# Reading a minibinder interface, swap by swap

The target is a PTS EIIA type-1 domain-containing protein from Peptostreptococcaceae, part of a family known for relaying phosphate during bacterial sugar uptake. The site spans several strands and the loops and short helices around them, and the binder is a helical protein of 85 residues.

Target sequence: MGLFGFGKKKEKVELKAVVDGIIKDLKNVEDEVFSKGFLGEGLAIVPKSNNFYAPVSGELSSVFPTGHAFGIKTDDGAEVLIHIGIDTVQMNGDGFDLKVEQGQKIKAGNLLVICDIDNIKNKGYKTDTILIITNSDDFPSEQLVTEGSEVKANEVSVISFK

Starting binder: MTKTERFIDYLEGVLEEVAPSGEPLILGYLDFHLQMKDAYLSGEISEKALFIAQKEIVNALKDRISEEEYEKLKDFFAETVKAAR

Predicted structure:
Amino acid sequence: MGLFGFGKKKEKVELKAVVDGIIKDLKNVEDEVFSKGFLGEGLAIVPKSNNFYAPVSGELSSVFPTGHAFGIKTDDGAEVLIHIGIDTVQMNGDGFDLKVEQGQKIKAGNLLVICDIDNIKNKGYKTDTILIITNSDDFPSEQLVTEGSEVKANEVSVISFK
Amino acid sequence: MTKTERFIDYLEGVLEEVAPSGEPLILGYLDFHLQMKDAYLSGEISEKALFIAQKEIVNALKDRISEEEYEKLKDFFAETVKAAR
Repeated sequence: MGLFGFGKKKEKVELKAVVDGIIKDLKNVEDEVFSKGFLGEGLAIVPKSNNFYAPVSGELSSVFPTGHAFGIKTDDGAEVLIHIGIDTVQMNGDGFDLKVEQGQKIKAGNLLVICDIDNIKNKGYKTDTILIITNSDDFPSEQLVTEGSEVKANEVSVISFK
Repeated sequence: MTKTERFIDYLEGVLEEVAPSGEPLILGYLDFHLQMKDAYLSGEISEKALFIAQKEIVNALKDRISEEEYEKLKDFFAETVKAAR
């Protein structure tokens, strides 16, 4: 007990699904910069619900004013980006009910934003929600799920750091 | 001066030209740009995290600057990202 529980912690940090949805491989996202991995490694989730949660604990290093994108810096220094939809910055925050602010400490499972995904679709935008590690060269990771898998937010681990 | 640092200055100049419009979202983008610039230059975020912020800001400037200015902005950004790979 004591030696086992005291000696060291070997838990790997994992990223949980941000939203209920269907996994899409990053290469299949209709945005060339994301899909070719120029900005980091990861995956996408095509959302089936409106509540978007922090995939990992850390500090919100960026909160875009429109509420569609968030950067979280973990205690270990990994930079995790959540980006809701494609070109959705052009929606100027329409349908994004932001629940957090820049610099805030955040825990995995805390609510980031409530986003009306039907509004995004009705305006002609893709809803693909990007989850990537922007400094992936320094933080190697492994995708834990396959394209087409259904995931539940904050329940299913989708990426593990090595 | 790196290409990334040159683009930071260029994007800041574009934002400062449109900020007098008083549009709250543009004022928010300028403030966000300055925060991301400071974080990048201090080493608190990676160059790729900076590029993500810049990609979004460039996209937000569509239809708020002339088409000619927008195309130049996009081209400079694309070349900056390409050079940094």

All structures and binding changes here come from a model's predictions for each variant, not from measurements. Each candidate is built on and compared with the parent sequence, the best design so far. Swaps always name binder residues.

## 1. p.Glu56Arg

In binder helix 3, Glu56 rests against target Phe64 and His83 and hydrogen-bonds to His68 and His83. What if it becomes arginine?

Prediction: The swap is expected to hurt badly. No reliable pose emerges, so there are no new contacts to read, but a long, positive side chain may fit poorly beside the histidines.

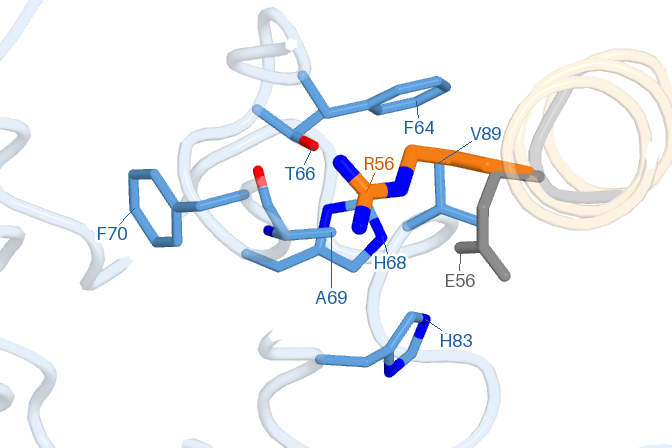
The p.Glu56Arg variant overlaid on the parent's pose near target Phe64, His68 and His83, with the old side chain gray, the new one orange and target residues blue. Only one of the repeated predictions is pictured each time, with dashes for its possible hydrogen bonds; the text goes by what most predictions agree on, which may be fewer bonds.

## 2. p.Gly28Ile and p.Ile52Tyr

Gly28, in binder helix 2, grazes target Pro65, while Ile52 in helix 3 meets target Leu39, Leu81 and Thr134. How do larger residues fare?

Prediction: Together they are expected to hurt. Ile28 settles against target Pro65, which loses touch with binder Phe32. Tyr52 reaches target Phe34, Ala69 and His83 and hydrogen-bonds to the Ile82 backbone. Either bulky residue may disturb the surrounding fit.

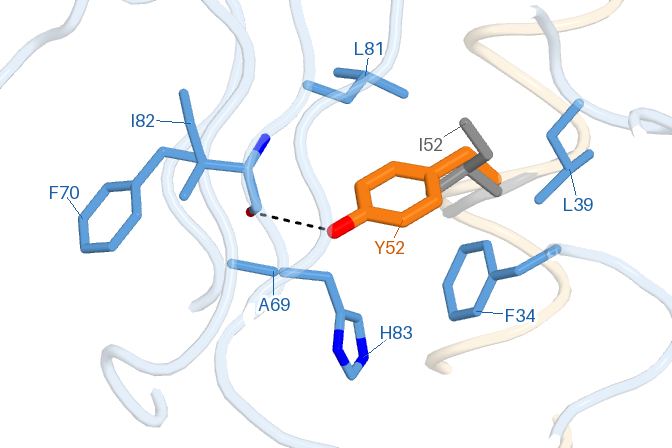
The p.Ile52Tyr swap among target Phe34, Leu39, Leu81 and His83.

## 3. p.Ser46His and p.Lys55Arg

Binder loop residue Ser46 hydrogen-bonds to target Glu79 through both backbone and side chain. Lys55, in helix 3, forms a salt bridge with target Asp31 and touches Val33. What do histidine and arginine change?

Prediction: Little difference is expected. His46 keeps the backbone bond and trades the other for contact with target Asn135, while binder Asn59 loses its bond to target Asp87. Arg55 preserves lysine's contacts, probably because it remains long and positive.

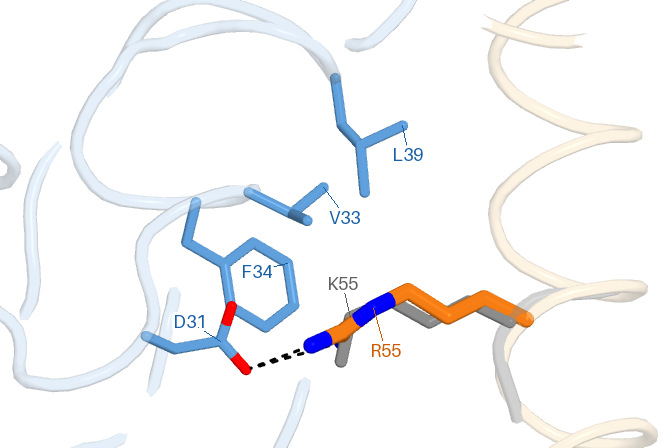
The p.Lys55Arg swap beside target Asp31 and Val33.

## 4. p.Glu44Gln and p.Glu56Leu

The backbone of binder loop residue Glu44 bonds to target Lys73, and binder Glu56 bonds to the target histidines. What happens when both lose their charge?

Prediction: This pair is expected to hurt. Gln44 keeps its bond, whereas Leu56 touches target Phe64 and His83 without hydrogen bonding. Unpartnered histidines are a plausible cause, though contacts also shift at binder Lys48 and Asn59.

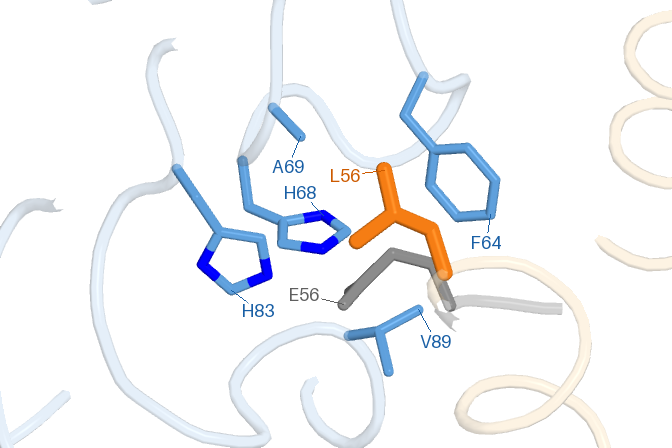
The p.Glu56Leu swap facing target Phe64, His68 and His83.

## 5. p.Glu44Ala and p.Asn59Tyr

Binder Glu44 holds target Lys73 by its backbone. Asn59, in helix 3, hydrogen-bonds to target Asp87 and Gln90 and touches Val89. How do alanine and tyrosine compare?

Prediction: Binding is expected to stay about level. Ala44 retains the backbone bond. Tyr59 lies against the same target residues and bonds to Gln90 through its own backbone. That packing may offset the loss of asparagine's side-chain bonds and binder Lys55's salt bridge.

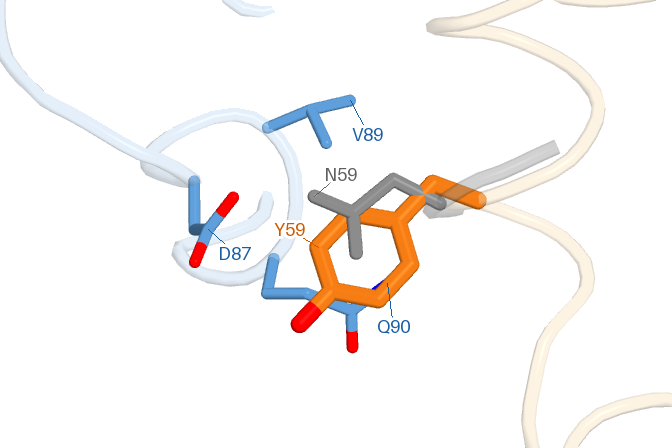
The p.Asn59Tyr swap with target Asp87, Val89 and Gln90.

## 6. p.Glu56Ser

Binder Glu56 reaches both target His68 and His83. What does a much shorter polar residue do here?

Prediction: Serine is expected to help, and this candidate becomes the parent sequence. Ser56 bonds to target His68 and touches Phe64 and Val89. Binder Lys55 and Ala60 gain contacts with target Phe34 and Val89, respectively. Keeping a hydrogen bond without burying a charge may be the advantage.

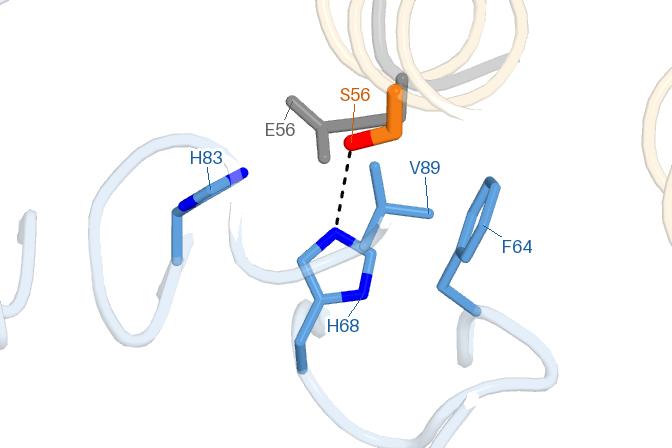
The p.Glu56Ser swap near target Phe64, His68, His83 and Val89.

## 7. p.Lys55Ile

Binder Lys55 now pairs with target Asp31 and lies along Val33 and Phe34. What follows from a branched, nonpolar replacement?

Prediction: It is expected to hurt severely. Ile55 touches only target Leu39, which binder Phe51 no longer reaches, and binder Asn59 loses its hydrogen bonds. Candidate 5 tolerates losing the salt bridge, so the wider disruption probably matters too.

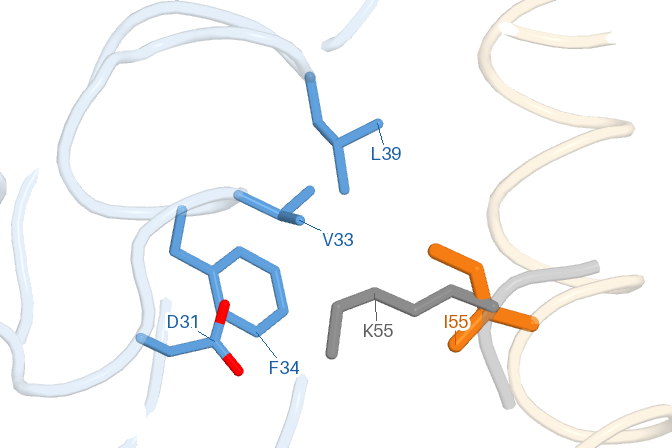
The p.Lys55Ile swap beside target Asp31, Val33, Phe34 and Leu39.

## 8. p.Tyr29Leu and p.Ala53Trp

Tyr29, in binder helix 2, covers target Pro65 and Thr66. Ala53, in helix 3, only brushes target Phe64. What if the first shrinks and the second grows?

Prediction: The combination is expected to help, and both swaps carry forward. Trp53 spreads across target Ser62, Phe64, Ala69, Phe70, Gly71 and Leu81. Leu29 touches target Phe64, and binder Arg64 loses its bond to target Asn92. The broad indole ring may drive the gain, but this pair alone cannot establish that.

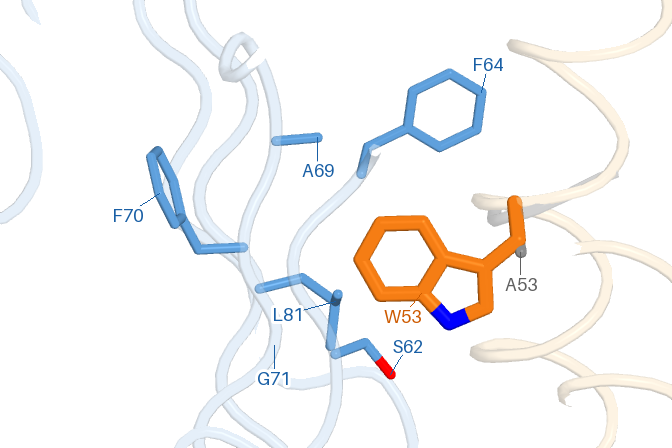
The p.Ala53Trp swap against target Ser62, Phe64, Ala69 and Leu81.

## 9. p.Phe32Leu and p.Ile57Tyr

Phe32, in binder helix 2, sits on target Ser62, Phe64 and Pro65, and Ile57 in helix 3 also meets target Phe64. Does it matter which position carries a ring?

Prediction: These swaps are expected to hurt a great deal. Both new residues touch only target Phe64. Binder Trp53 shifts toward target Ser62 and Val63, leaving Ala69, Phe70 and Gly71, which suggests that these neighbors pack as a unit.

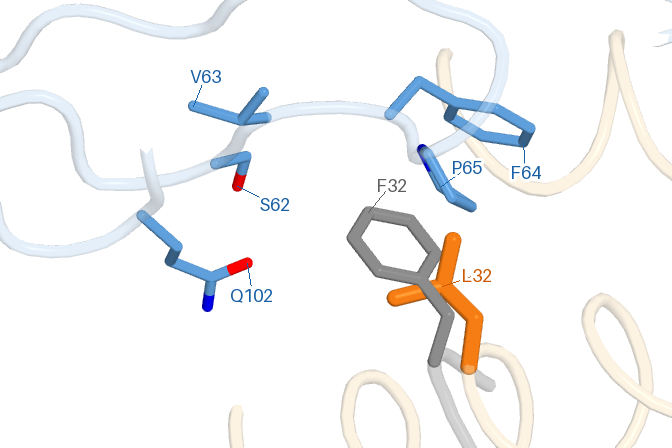
The p.Phe32Leu swap over target Ser62, Phe64 and Pro65.

## 10. p.Lys48Leu

Early in binder helix 3, Lys48 lies against target Phe38, Leu39 and Thr134. How does leucine fare in its place?

Prediction: Leucine is expected to hurt. It keeps target Leu39 and Thr134 but misses Phe38, so lysine's reach, and perhaps its charge, seems useful.

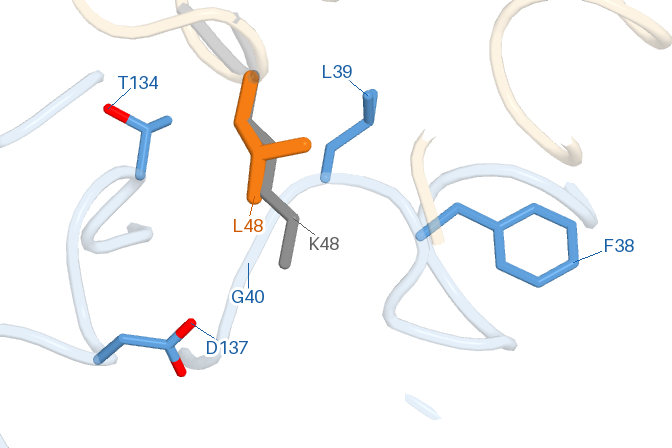
The p.Lys48Leu swap near target Phe38, Leu39, Thr134 and Asp137.

## 11. p.Leu29Tyr

Binder Leu29 touches target Phe64. What happens when tyrosine returns, with Trp53 now in the binder?

Prediction: The reversal is expected to help, giving a new parent sequence. Tyr29 spans target Phe64, Pro65 and Thr66, probably a fuller fit for a flat ring. Binder Arg64 regains target Asn92, though binder Ser56 leaves target Val89. Only Trp53 separates this design from candidate 6, so the tryptophan earns credit of its own.

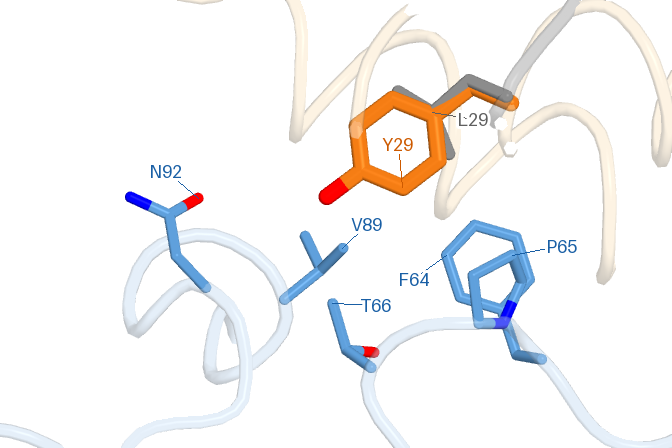
The p.Leu29Tyr swap along target Phe64, Pro65 and Thr66.

## 12. p.Trp53Ala and p.Ser56Asp

Binder Trp53 covers the target strands around Ala69, while binder Ser56 touches target Phe64 and bonds to His68. What do alanine and aspartate bring?

Prediction: Overall, they are expected to hurt. Asp56 bonds to both target histidines, but Ala53 hardly reaches target Phe64. Lost packing is the likely cost, and the added charge may contribute.

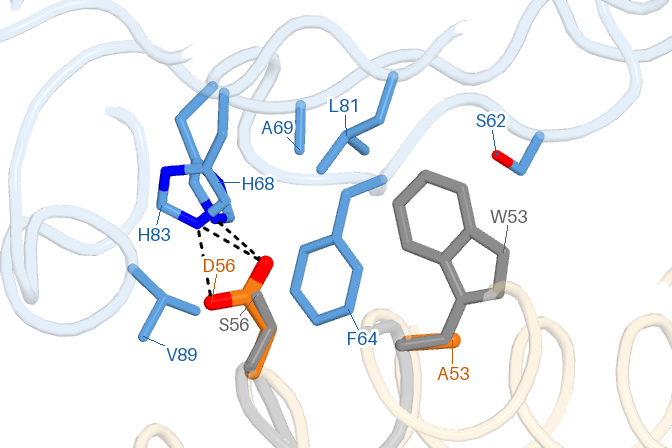
The p.Ser56Asp and p.Trp53Ala swaps with target Phe64, His68, Leu81 and His83.

## 13. p.Arg85Lys

At the binder's C-terminus, Arg85 leans on target Phe38. Does the type of positive side chain matter?

Prediction: No real change is expected. Lys85 makes the same contact, which apparently does not require arginine's guanidinium group.

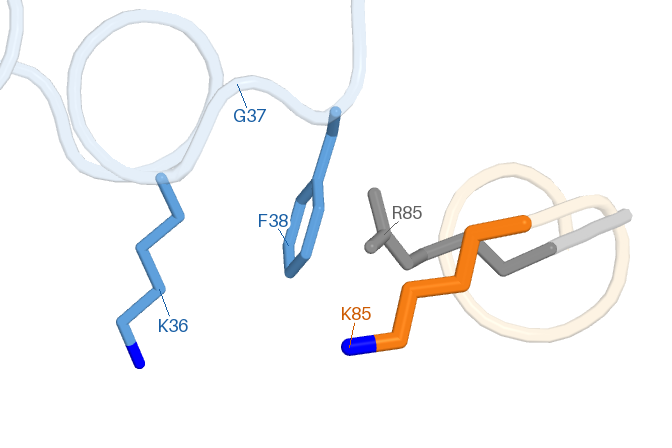
The p.Arg85Lys swap by target Lys36, Gly37 and Phe38.

## 14. p.Phe32Lys and p.Lys48Tyr

Binder Phe32 covers the target from Ser62 to Pro65, and binder Lys48 meets target Phe38, Leu39 and Thr134. What if ring and charge trade places?

Prediction: The exchange is expected to hurt sharply. Lys32 hydrogen-bonds to target Ser62, Gln102 and the Val63 backbone but loses Pro65, while Tyr48 keeps lysine's partners. Polar bonds may be poor compensation for aromatic packing, although either swap could contribute.

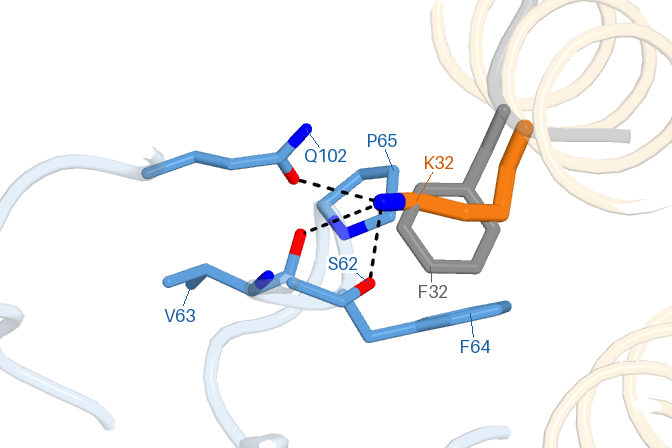
The p.Phe32Lys swap among target Ser62, Val63, Phe64 and Gln102.

## 15. p.Tyr29Phe and p.Lys48Arg

Binder Tyr29 rests on target Phe64, Pro65 and Thr66, and binder Lys48 on target Phe38, Leu39 and Thr134. How do their close chemical relatives perform?

Prediction: The expected effect is roughly neutral. Phe29 keeps the ring contacts, suggesting the hydroxyl is dispensable. Arg48 bonds to target Ser136 and the Phe38 backbone and forms a salt bridge with Asp137. The contacts do not explain why this brings no gain.

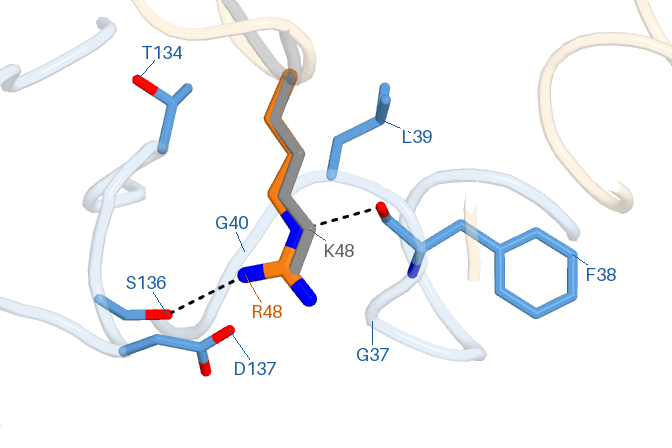
The p.Lys48Arg swap beside target Phe38, Ser136 and Asp137.

## 16. p.Ile52Ala and p.Ser56Gln

Binder Ile52 touches target Leu39, Leu81, Ile132 and Thr134, while binder Ser56 meets target Phe64 and His68. What comes of trimming one and lengthening the other?

Prediction: Jointly, the swaps are expected to help, and both enter the parent sequence. Gln56 lies against target Phe64 and bonds to His68 and His83. Ala52 only skims target Leu39 and Leu81, and binder Phe51 loses target Leu39, but binder Lys48 gains a salt bridge to target Asp137. A neutral amide may suit the histidines, with alanine perhaps making room; neither swap is tested alone.

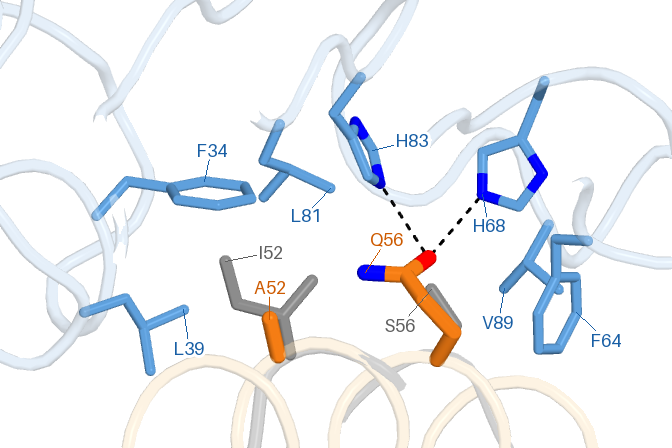
The p.Ser56Gln and p.Ile52Ala swaps facing target Leu39, His68, Leu81 and His83.

## 17. p.Arg85Leu

Binder Arg85 still rests on target Phe38. What does removing its charge do?

Prediction: Leucine is expected to neither help nor hurt. It also touches target Phe38, so nonpolar contact seems sufficient here.

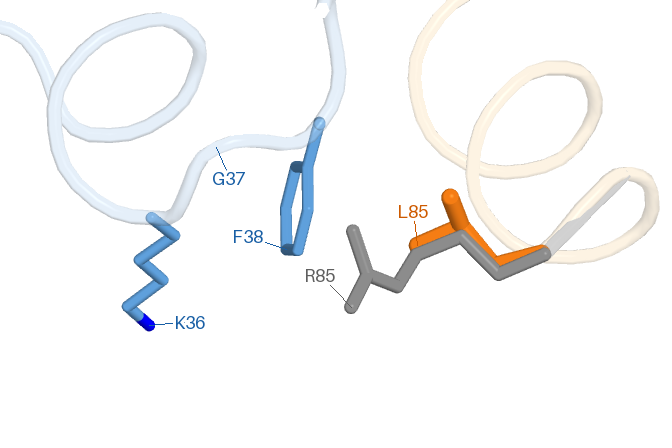
The p.Arg85Leu swap near target Lys36, Gly37 and Phe38.

## 18. p.Tyr29Phe and p.Trp53Ala

Binder Tyr29 lines the target loop from Phe64 to Thr66, and binder Trp53 covers the adjoining strands. How does the design respond to phenylalanine and alanine?

Prediction: This is expected to hurt greatly. Phe29 loses target Thr66, and Ala53 scarcely touches target Phe64, although binder Met36 picks up target Ser62. Since candidate 15 tolerates Phe29, the missing tryptophan is the likelier cause.

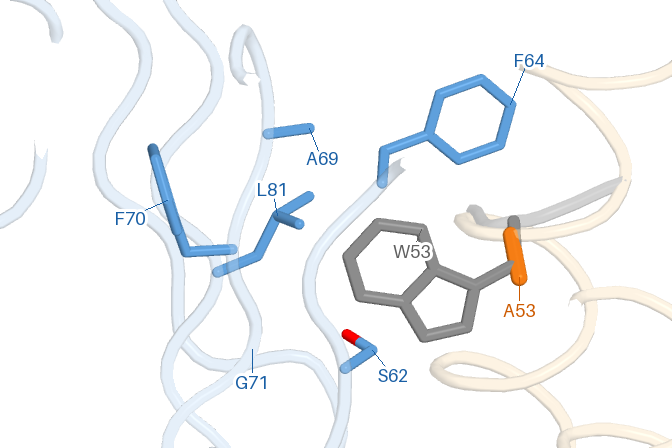
The p.Trp53Ala swap over target Ser62, Phe64, Ala69 and Leu81.

## What this target wants from a binder

Candidate 16 is the best design overall, with a confidently modelled interface and predicted binding far better than the start. It carries p.Ile52Ala, p.Ala53Trp and p.Glu56Gln.

Final binder: MTKTERFIDYLEGVLEEVAPSGEPLILGYLDFHLQMKDAYLSGEISEKALFAWQKQIVNALKDRISEEEYEKLKDFFAETVKAAR

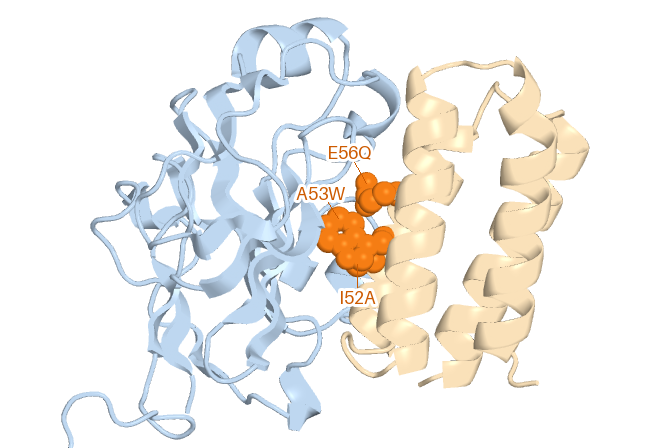
The whole final complex, with the target pale blue, the binder pale orange and side chains that differ from the start as orange spheres.

The predictions favor an aromatic cluster around target Phe64: binder Trp53 across the strands, with rings at binder positions 29 and 32 along the neighboring loop. Opposite target His68 and His83, they favor a neutral hydrogen-bonding residue at position 56, with glutamine best when paired with alanine at 52. Long, positive side chains suit binder positions 48 and 55, where they can lie over nonpolar residues and reach target Asp137 and Asp31, respectively. Binder positions 44 and 46, which bond through their backbones, look more permissive, as does 85.

The predictions argue against arginine at 56 and shorter nonpolar residues at 48 or 55. Paired swaps also cast doubt on leucine at 56, added bulk at 28, 52 or 57, and losing the rings at 32 or 53. Extra hydrogen bonds alone are no guarantee of better predicted binding, especially when they come at the expense of the aromatic cluster.